Scientist: Which surface of CheW, the chemotaxis protein from Moorena, does this minibinder cover? Here are the sequences.

Target: MKNNLIYSQLNDTHLSPNHKATSFLKLVVFRIDSINFAFPIECVNKVINYTTVYSSGLNDIGIAHIDDHEIPIIDLHRRLFKSSKISTSNPARFLLIAQNTMGEGFGIPVLKTPNLIEVSVSDIRTLPESFRQADTLGIASHVAVIPQENLSLTVFLLDVNQLLPWVSQSAKRG

Starting binder: MKVSKEELKKIVKEEIKEQLKREGIDPSEIKSRRKDLFLLAAAYAYSPNEELRKLFEKYEKEILELLKED

Here is the predicted structure of the unmutated complex.
Amino acid sequence: MKNNLIYSQLNDTHLSPNHKATSFLKLVVFRIDSINFAFPIECVNKVINYTTVYSSGLNDIGIAHIDDHEIPIIDLHRRLFKSSKISTSNPARFLLIAQNTMGEGFGIPVLKTPNLIEVSVSDIRTLPESFRQADTLGIASHVAVIPQENLSLTVFLLDVNQLLPWVSQSAKRG
Amino acid sequence: MKVSKEELKKIVKEEIKEQLKREGIDPSEIKSRRKDLFLLAAAYAYSPNEELRKLFEKYEKEILELLKED
Repeated sequence: MKNNLIYSQLNDTHLSPNHKATSFLKLVVFRIDSINFAFPIECVNKVINYTTVYSSGLNDIGIAHIDDHEIPIIDLHRRLFKSSKISTSNPARFLLIAQNTMGEGFGIPVLKTPNLIEVSVSDIRTLPESFRQADTLGIASHVAVIPQENLSLTVFLLDVNQLLPWVSQSAKRG
Repeated sequence: MKVSKEELKKIVKEEIKEQLKREGIDPSEIKSRRKDLFLLAAAYAYSPNEELRKLFEKYEKEILELLKED
């Protein structure tokens, strides 16, 4: 239930700018290829060492046995960029275990441990509707630009409800 | 403000290049129309230039078509 409140606060156009400026999110940030993505920490259960992922019959979804449960493992590189870079020469090192707003768990293979970064809600922008309907951006809902020493870090906030196929099935049939 | 398709294409390419510089990403690592879309979306959402943001809003459909043509 806390996950529902977080995304709704980001989308609430009735909040004043001062109210948004005093609100913060902790984002679990990870890199897929050269693009940074994130979930709110409230959606993340844990980060574990990579374990065996079995085929599910779907191109970008596998299955892993974690804590006596079978959890779908989503190959985001394939989902986002239509090519798999997860190979024997550069295998994923970790699984980021997260859940959607209905409590359904999933895992994301990542090469490096994710970073925890705190951002002000006022620095998080909603992606324009037309960009979100583009094939690649459909699973991202927001973007944040976080200042670093010499550069900026652009982070795309993923919609936890768009990752599992039975949640997104009716939205993607078009 | 009114821009031609060729001028819009130049503006889009320049914004993607500037976003790569802000993030310190080697342009050779970005050889994907899908990655260009992420970079442009970030530039659009965070552009400090209000005139450029208005241009993107006005020509949003045309810009997305340019990125789809590859």

Colleague: It covers a hydrophobic patch that includes the target's Phe81, Phe131, Leu137, Val143 and Phe156, bordered by polar residues such as Asp33, Arg125 and Asp135. The binder's second helix lies across it, flanked by the first and third. Nothing here has been made or measured; all structures and outcomes are computed.

Scientist: What does Ile25 to Arg do, in the binder's loop after the first helix?

Colleague: The modelled interaction gets stronger, and this mutant becomes the current lead. Isoleucine only grazes the target's Ser34, while arginine rests against it and hydrogen-bonds to its backbone. That bond may outweigh the like charge of the target's nearby Arg31, though contacts also shift along the second helix.

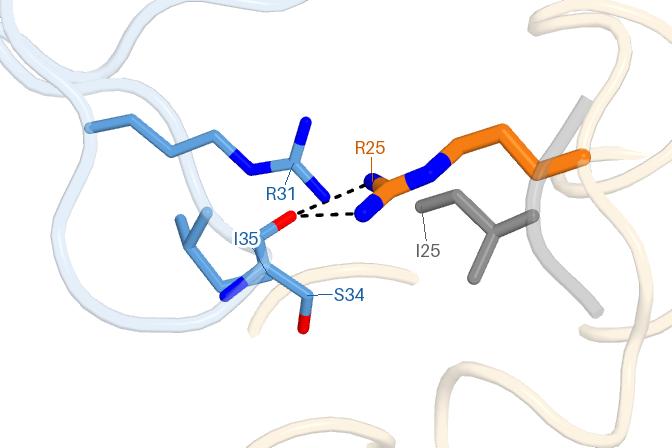
Ile25 to Arg beside the target's Arg31 and Ser34, with the old side chain gray, the new one orange and target residues blue. These views use one predicted model apiece and draw its polar contacts as dashes; only those that persist from model to model count as bonds in the text.

Scientist: What about Ala41 to Ile in the second helix, with Phe56 to Leu in the third?

Colleague: That pair is inferior by the score. Ile41 adds the target's Leu137 to alanine's partners, Phe131 and Phe156, but Leu56 mostly loses touch with Phe131. Either crowding at 41 or the missing ring at 56 could be responsible.

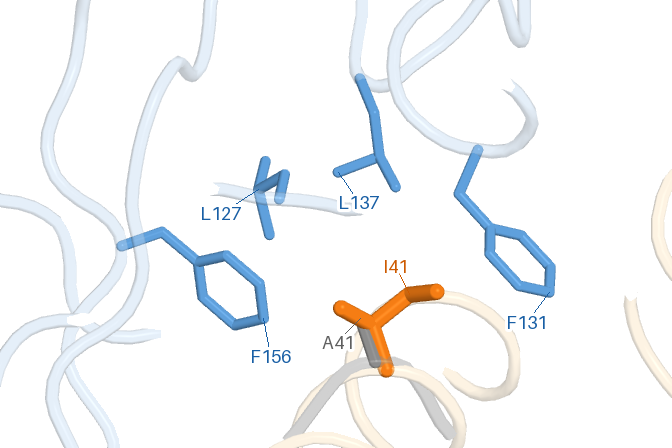
Ala41 to Ile among the target's Phe131, Leu137 and Phe156.

Scientist: And Lys35 to Gln, Ala45 to Leu and Tyr46 to Phe, all in the second helix?

Colleague: The modelled interface improves, making this the current lead. Gln35 trades a salt bridge with the target's Asp33 for hydrogen bonds to Asp33 and Ser34. Leu45 extends to Leu127 and Pro128 and forms a backbone hydrogen bond with Arg125. Phe46 spreads over Asp123, Arg125 and Val143 through Val145, where tyrosine in the previous lead meets only Val145. Burying more nonpolar surface probably helps, but no mutation can take sole credit.

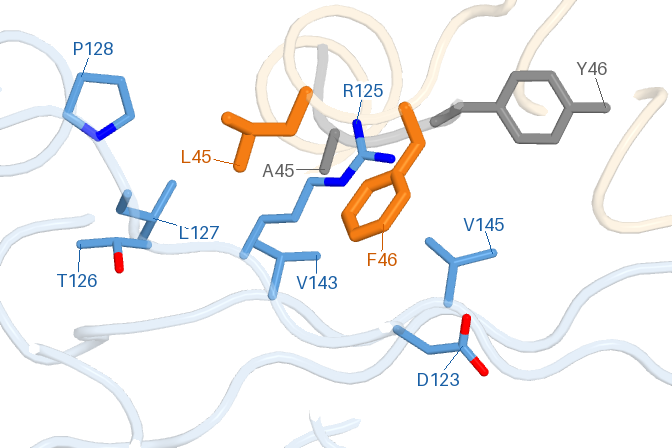
Ala45 to Leu and Tyr46 to Phe near the target's Arg125, Leu127, Pro128, Val143 and Val145.

Scientist: How does Glu23 to Arg in the first helix fare with Phe38 to Met in the second?

Colleague: This mutant is expected to be a much weaker binder, with no reliable placement on the target. In the current lead, Glu23 hydrogen-bonds to the target's Thr154, and Phe38 sits among Ile35, Phe37, Phe81, Leu137 and Phe156. Flexible methionine may fill that pocket poorly, though the charge reversal could also matter.

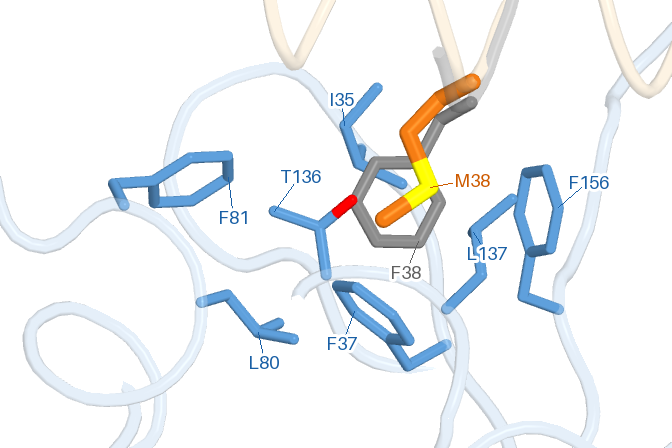
Phe38 to Met among the target's Ile35, Phe37, Phe81, Leu137 and Phe156.

Scientist: Suppose the second helix takes Arg34 to Gln, Phe38 to Tyr and Phe46 to Leu.

Colleague: The modelled interface deteriorates sharply, and the binding pose becomes uncertain. Glutamine cannot keep Arg34's salt bridge to the target's Asp135, tyrosine adds a hydroxyl to a greasy pocket, and leucine removes the ring over Val143 and Val145. Their effects cannot be separated.

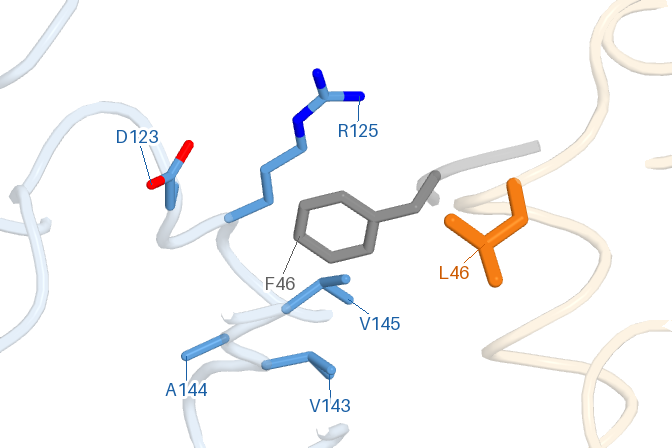
Phe46 to Leu, laid onto the current lead's pose, near the target's Arg125, Val143 and Val145.

Scientist: What of Arg34 to Lys and Phe46 to Val, plus Leu64 to His in the third helix?

Colleague: By the score it is far inferior, and the prediction settles on no trustworthy arrangement. Lysine keeps the charge, but valine is much smaller than phenylalanine, and histidine is more polar than the leucine lying against the target's Ser130 and Phe131. Lost hydrophobic contact is a plausible cause.

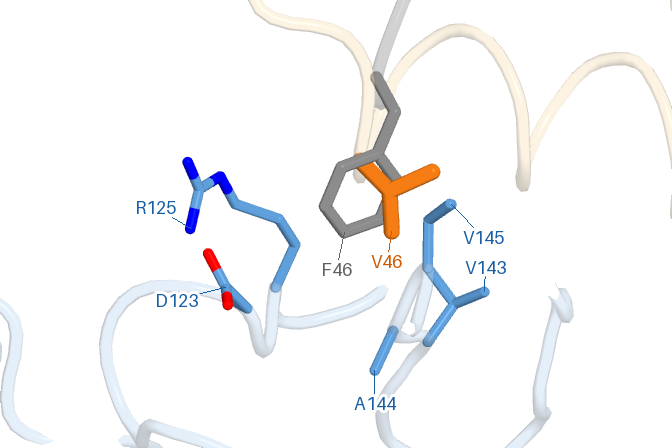
Phe46 to Val near the target's Arg125, Val143 and Val145.

Scientist: And Arg25 to Lys in the loop, with Arg34 to Tyr and Ala42 to Lys in the second helix?

Colleague: The modelled interaction gets much weaker, leaving no dependable pose. The mutations replace the arginines that bond to the target's Ser34 and Asp135. Ala42 also lies just off Val143, Thr154 and Phe156, where a long, charged lysine may be hard to accommodate.

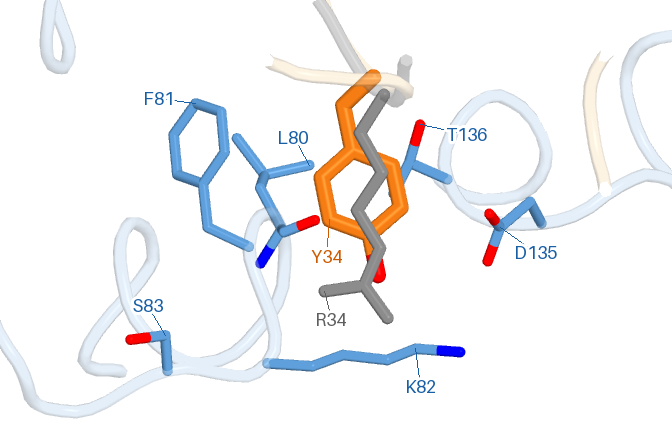
Arg34 to Tyr near the target's Phe81, Lys82, Asp135 and Thr136.

Scientist: What happens with Arg34 to Thr, Gln35 to Arg and Leu45 to Pro, along the second helix?

Colleague: A weaker binder is expected. Thr34 hydrogen-bonds to the backbone of the target's Leu80 but loses Asp135, and Arg35 gives up glutamine's bonds to Asp33 and Ser34. Pro45 touches only Arg125, without leucine's backbone bond, and proline may also distort the helix.

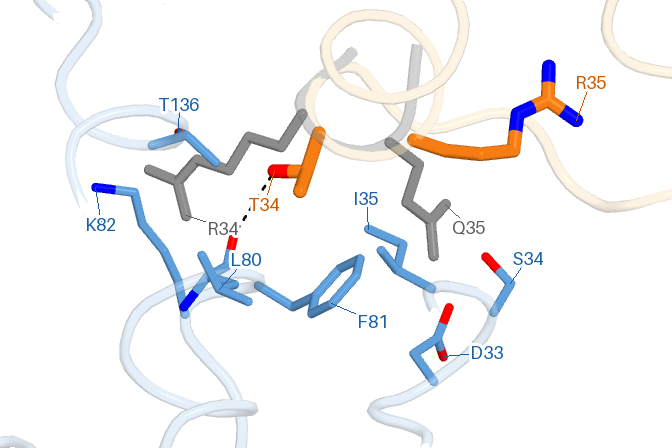
Arg34 to Thr and Gln35 to Arg near the target's Asp33, Ser34, Leu80 and Phe81.

Scientist: How about Gln19 to Ser alone, in the first helix?

Colleague: It is inferior by the score. Glutamine hydrogen-bonds to the target's Thr154, whereas serine makes no lasting contact, presumably because it is too short. A few contacts elsewhere rearrange too.

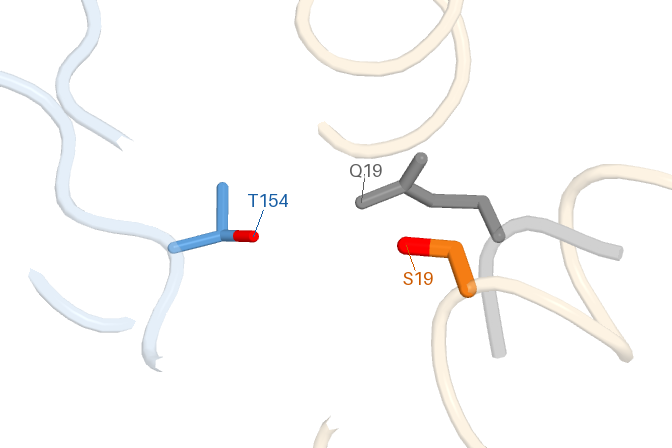
Gln19 to Ser beside the target's Thr154.

Scientist: And Ala41 to Gly, in the second helix?

Colleague: The modelled interface deteriorates. Alanine's methyl group nestles against the target's Phe131 and Phe156, while glycine just skims Leu127 and Phe131. Even that small group seems to fill useful space, and glycine also tends to loosen helices.

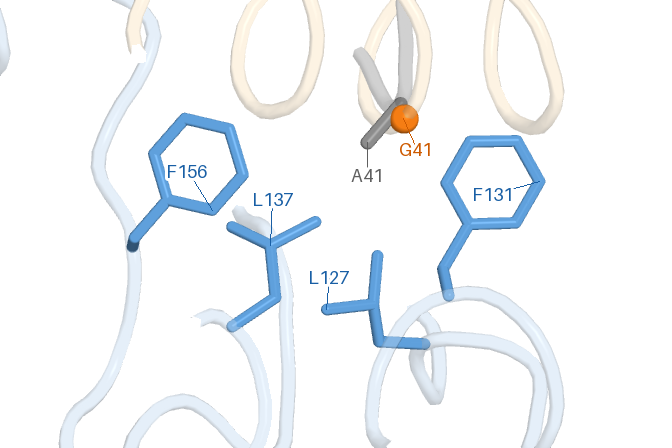
Ala41 to Gly near the target's Leu127, Phe131 and Phe156.

Scientist: What does Arg34 to Lys do by itself?

Colleague: The score is essentially unchanged, and the current lead keeps arginine. Lysine loses the salt bridge to the target's Asp135 but lies against Phe81 and Thr136. So the bridge appears dispensable, and the earlier mutant containing Lys34 probably suffers from Val46, His64 or the combination.

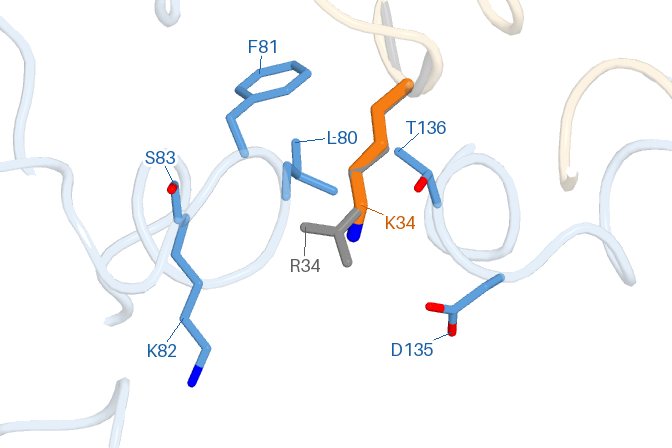
Arg34 to Lys near the target's Phe81, Asp135 and Thr136.

Scientist: What about Glu23 to Ser in the first helix, with Ala41 to Leu in the second?

Colleague: This is expected to be a far weaker binder. Ser23 loses the hydrogen bond to the target's Thr154. Leu41 reaches Leu127 and Leu137 but leaves Phe156, and the binder's Leu45 comes off Val143. As with isoleucine, extra bulk at 41 may disturb the fit, though neither is tried alone.

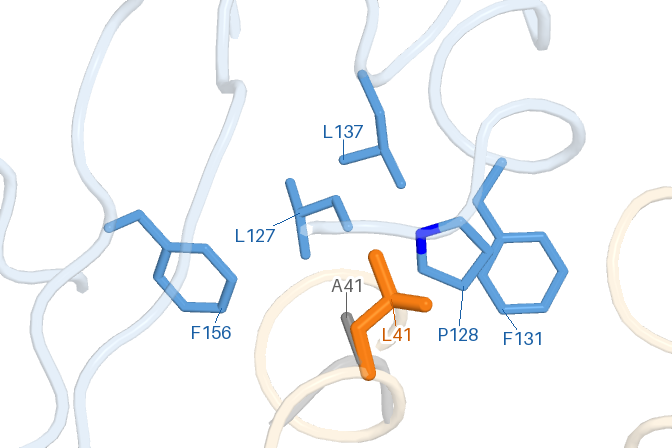
Ala41 to Leu among the target's Leu127, Phe131, Leu137 and Phe156.

Scientist: And Glu60 to Gln with Leu64 to Phe, both in the third helix?

Colleague: The pair is superior by the score and becomes the current lead. Gln60 keeps the hydrogen bond to the target's Ser130 without the charge. Phe64 retains Ser130 and Phe131 and adds Ala134, while the binder's Ala41 gains Leu137. The ring may cover this edge better, but either mutation could contribute.

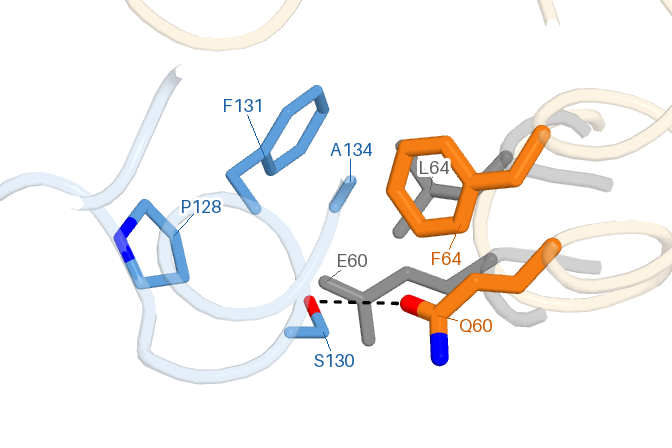
Glu60 to Gln and Leu64 to Phe near the target's Ser130, Phe131 and Ala134.

Scientist: How does Ile30 to Val in the loop fare with Tyr44 to Gln in the second helix?

Colleague: The modelled interaction gets much weaker. Val30 loses a marginal contact with the target's Ser34, Gln44 still touches Phe131, and the binder's Ala41 parts from Leu137. Those small changes hardly explain the drop, though an amide may be a poorer partner for Phe131 than a ring.

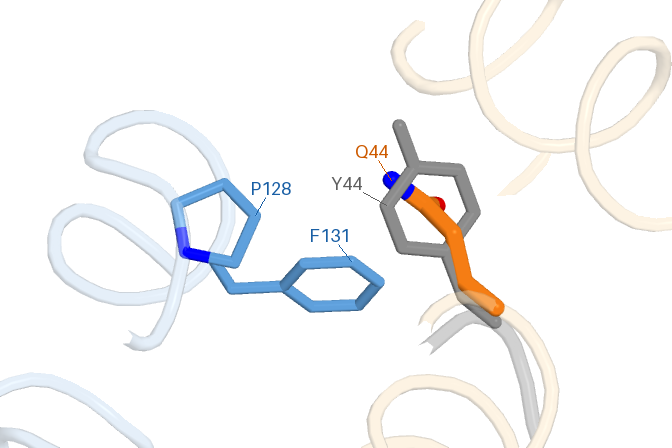
Tyr44 to Gln near the target's Pro128 and Phe131.

Scientist: Suppose the third helix takes Phe56 to Asn and Phe64 to Asp.

Colleague: The modelled interface deteriorates badly. Asn56 touches the target's Phe131 more than phenylalanine does, but Asp64 keeps only Ala134, losing Ser130 and Phe131. A charge beside this nonpolar patch is probably costly, and removing both rings could unsettle the binder's own fold.

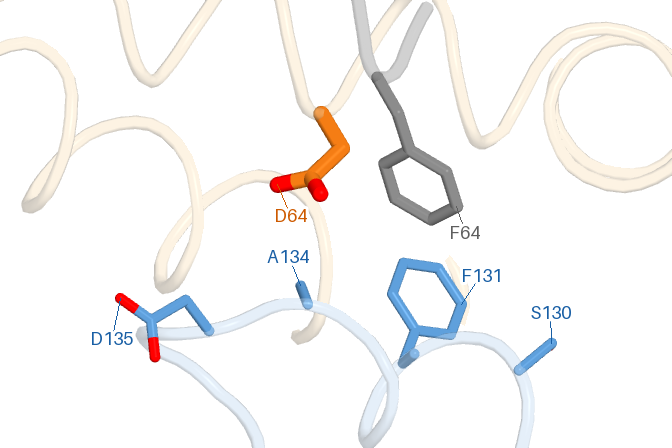
Phe64 to Asp near the target's Ser130, Phe131 and Ala134.

Scientist: What about Phe46 to Ile alone, in the second helix?

Colleague: A weaker binder is expected. Isoleucine keeps the target's Val145 but loses Arg125 and Val143, and the binder's neighboring Leu45 loses its backbone bond to Arg125. The broad ring seems to matter beyond mere hydrophobicity, which fits the mutants carrying leucine or valine here.

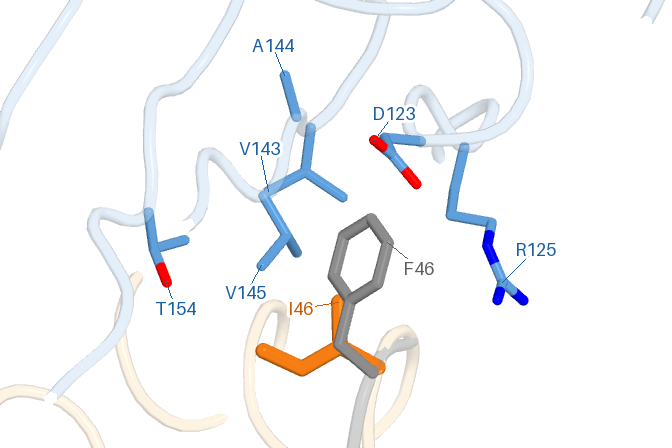
Phe46 to Ile near the target's Arg125, Val143 and Val145.

Scientist: And Gly24 to Ser in the loop, with Leu45 to Glu in the second helix?

Colleague: This mutant is far inferior by the score, and its position on the target is unresolved. Gly24 only brushes the target's Leu151, but Leu45 lies against Leu127, Pro128 and Val143. Glutamate likely suits those neighbors poorly despite Arg125 nearby, and replacing glycine could also strain the loop.

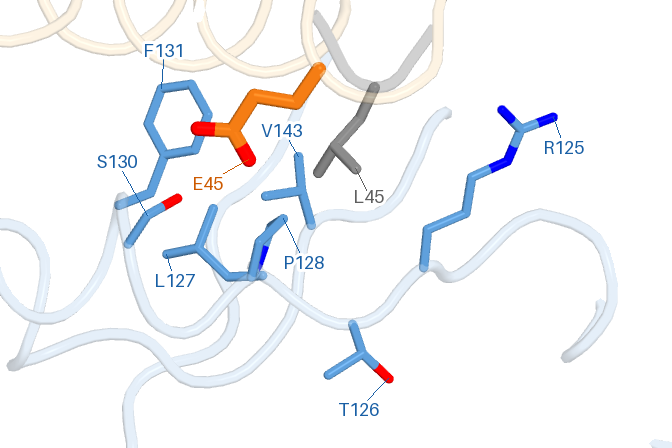
Leu45 to Glu, laid onto the current lead's pose, near the target's Arg125, Leu127, Pro128 and Val143.

Scientist: What does Arg34 to Gln do with Tyr44 to Phe, both in the second helix?

Colleague: The modelled interaction gets weaker. Gln34 stays against the target's Phe81 and Thr136 but loses the Asp135 salt bridge and a hydrogen bond to Leu80's backbone. Phe44 still meets Phe131. Since lysine is tolerated without that bridge, the cost may lie in losing the positive charge, the Leu80 bond or tyrosine's hydroxyl.

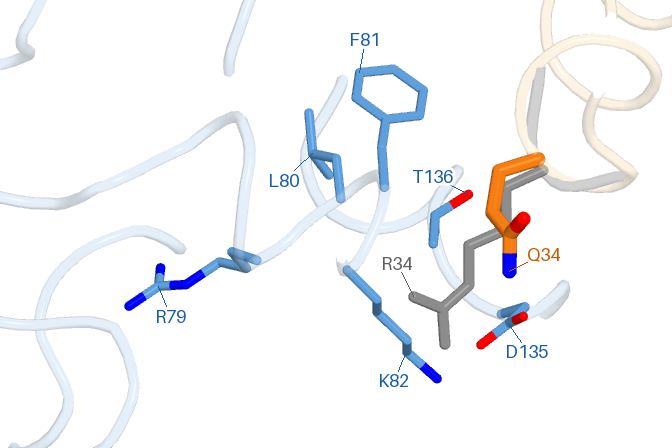
Arg34 to Gln near the target's Leu80, Phe81, Asp135 and Thr136.

Scientist: Which design comes out best overall?

Colleague: The one carrying Ile25 to Arg, Lys35 to Gln, Ala45 to Leu, Tyr46 to Phe, Glu60 to Gln and Leu64 to Phe. It is far superior to the start by the score, with a confidently predicted interface.

Final binder: MKVSKEELKKIVKEEIKEQLKREGRDPSEIKSRRQDLFLLAAAYLFSPNEELRKLFEKYQKEIFELLKED

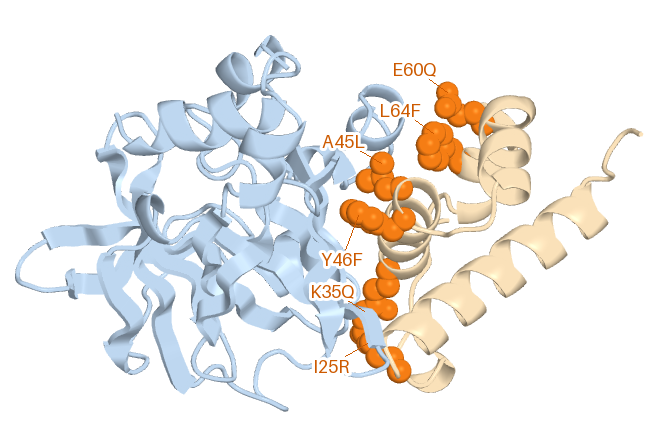
The final complex, with the target pale blue, the binder pale orange and side chains that differ from the start as orange spheres.

Scientist: So what does this target want from a binder?

Colleague: The predictions favor a well-fitted hydrophobic face on the second helix. The binder's Phe38 fills the pocket around the target's Phe81 and Phe156, Leu45 covers Leu127 and Pro128, and Phe46 spans Arg125, Val143 and Val145. Small Ala41 and the rings of Tyr44 and Phe64 surround Phe131.

At the rim, they favor polar side chains with enough reach: Gln19 and Glu23 toward the target's Thr154, Arg25 and Gln35 toward Ser34, and Gln60 toward Ser130. Arginine and lysine do about equally well at 34.

They disfavor shortening Gln19, glycine at 41 and isoleucine at 46. On evidence from combined mutations only, also avoid replacing Phe38, adding bulk at 41, proline at 45, and polar or charged side chains at 42, 44, 45 and 64.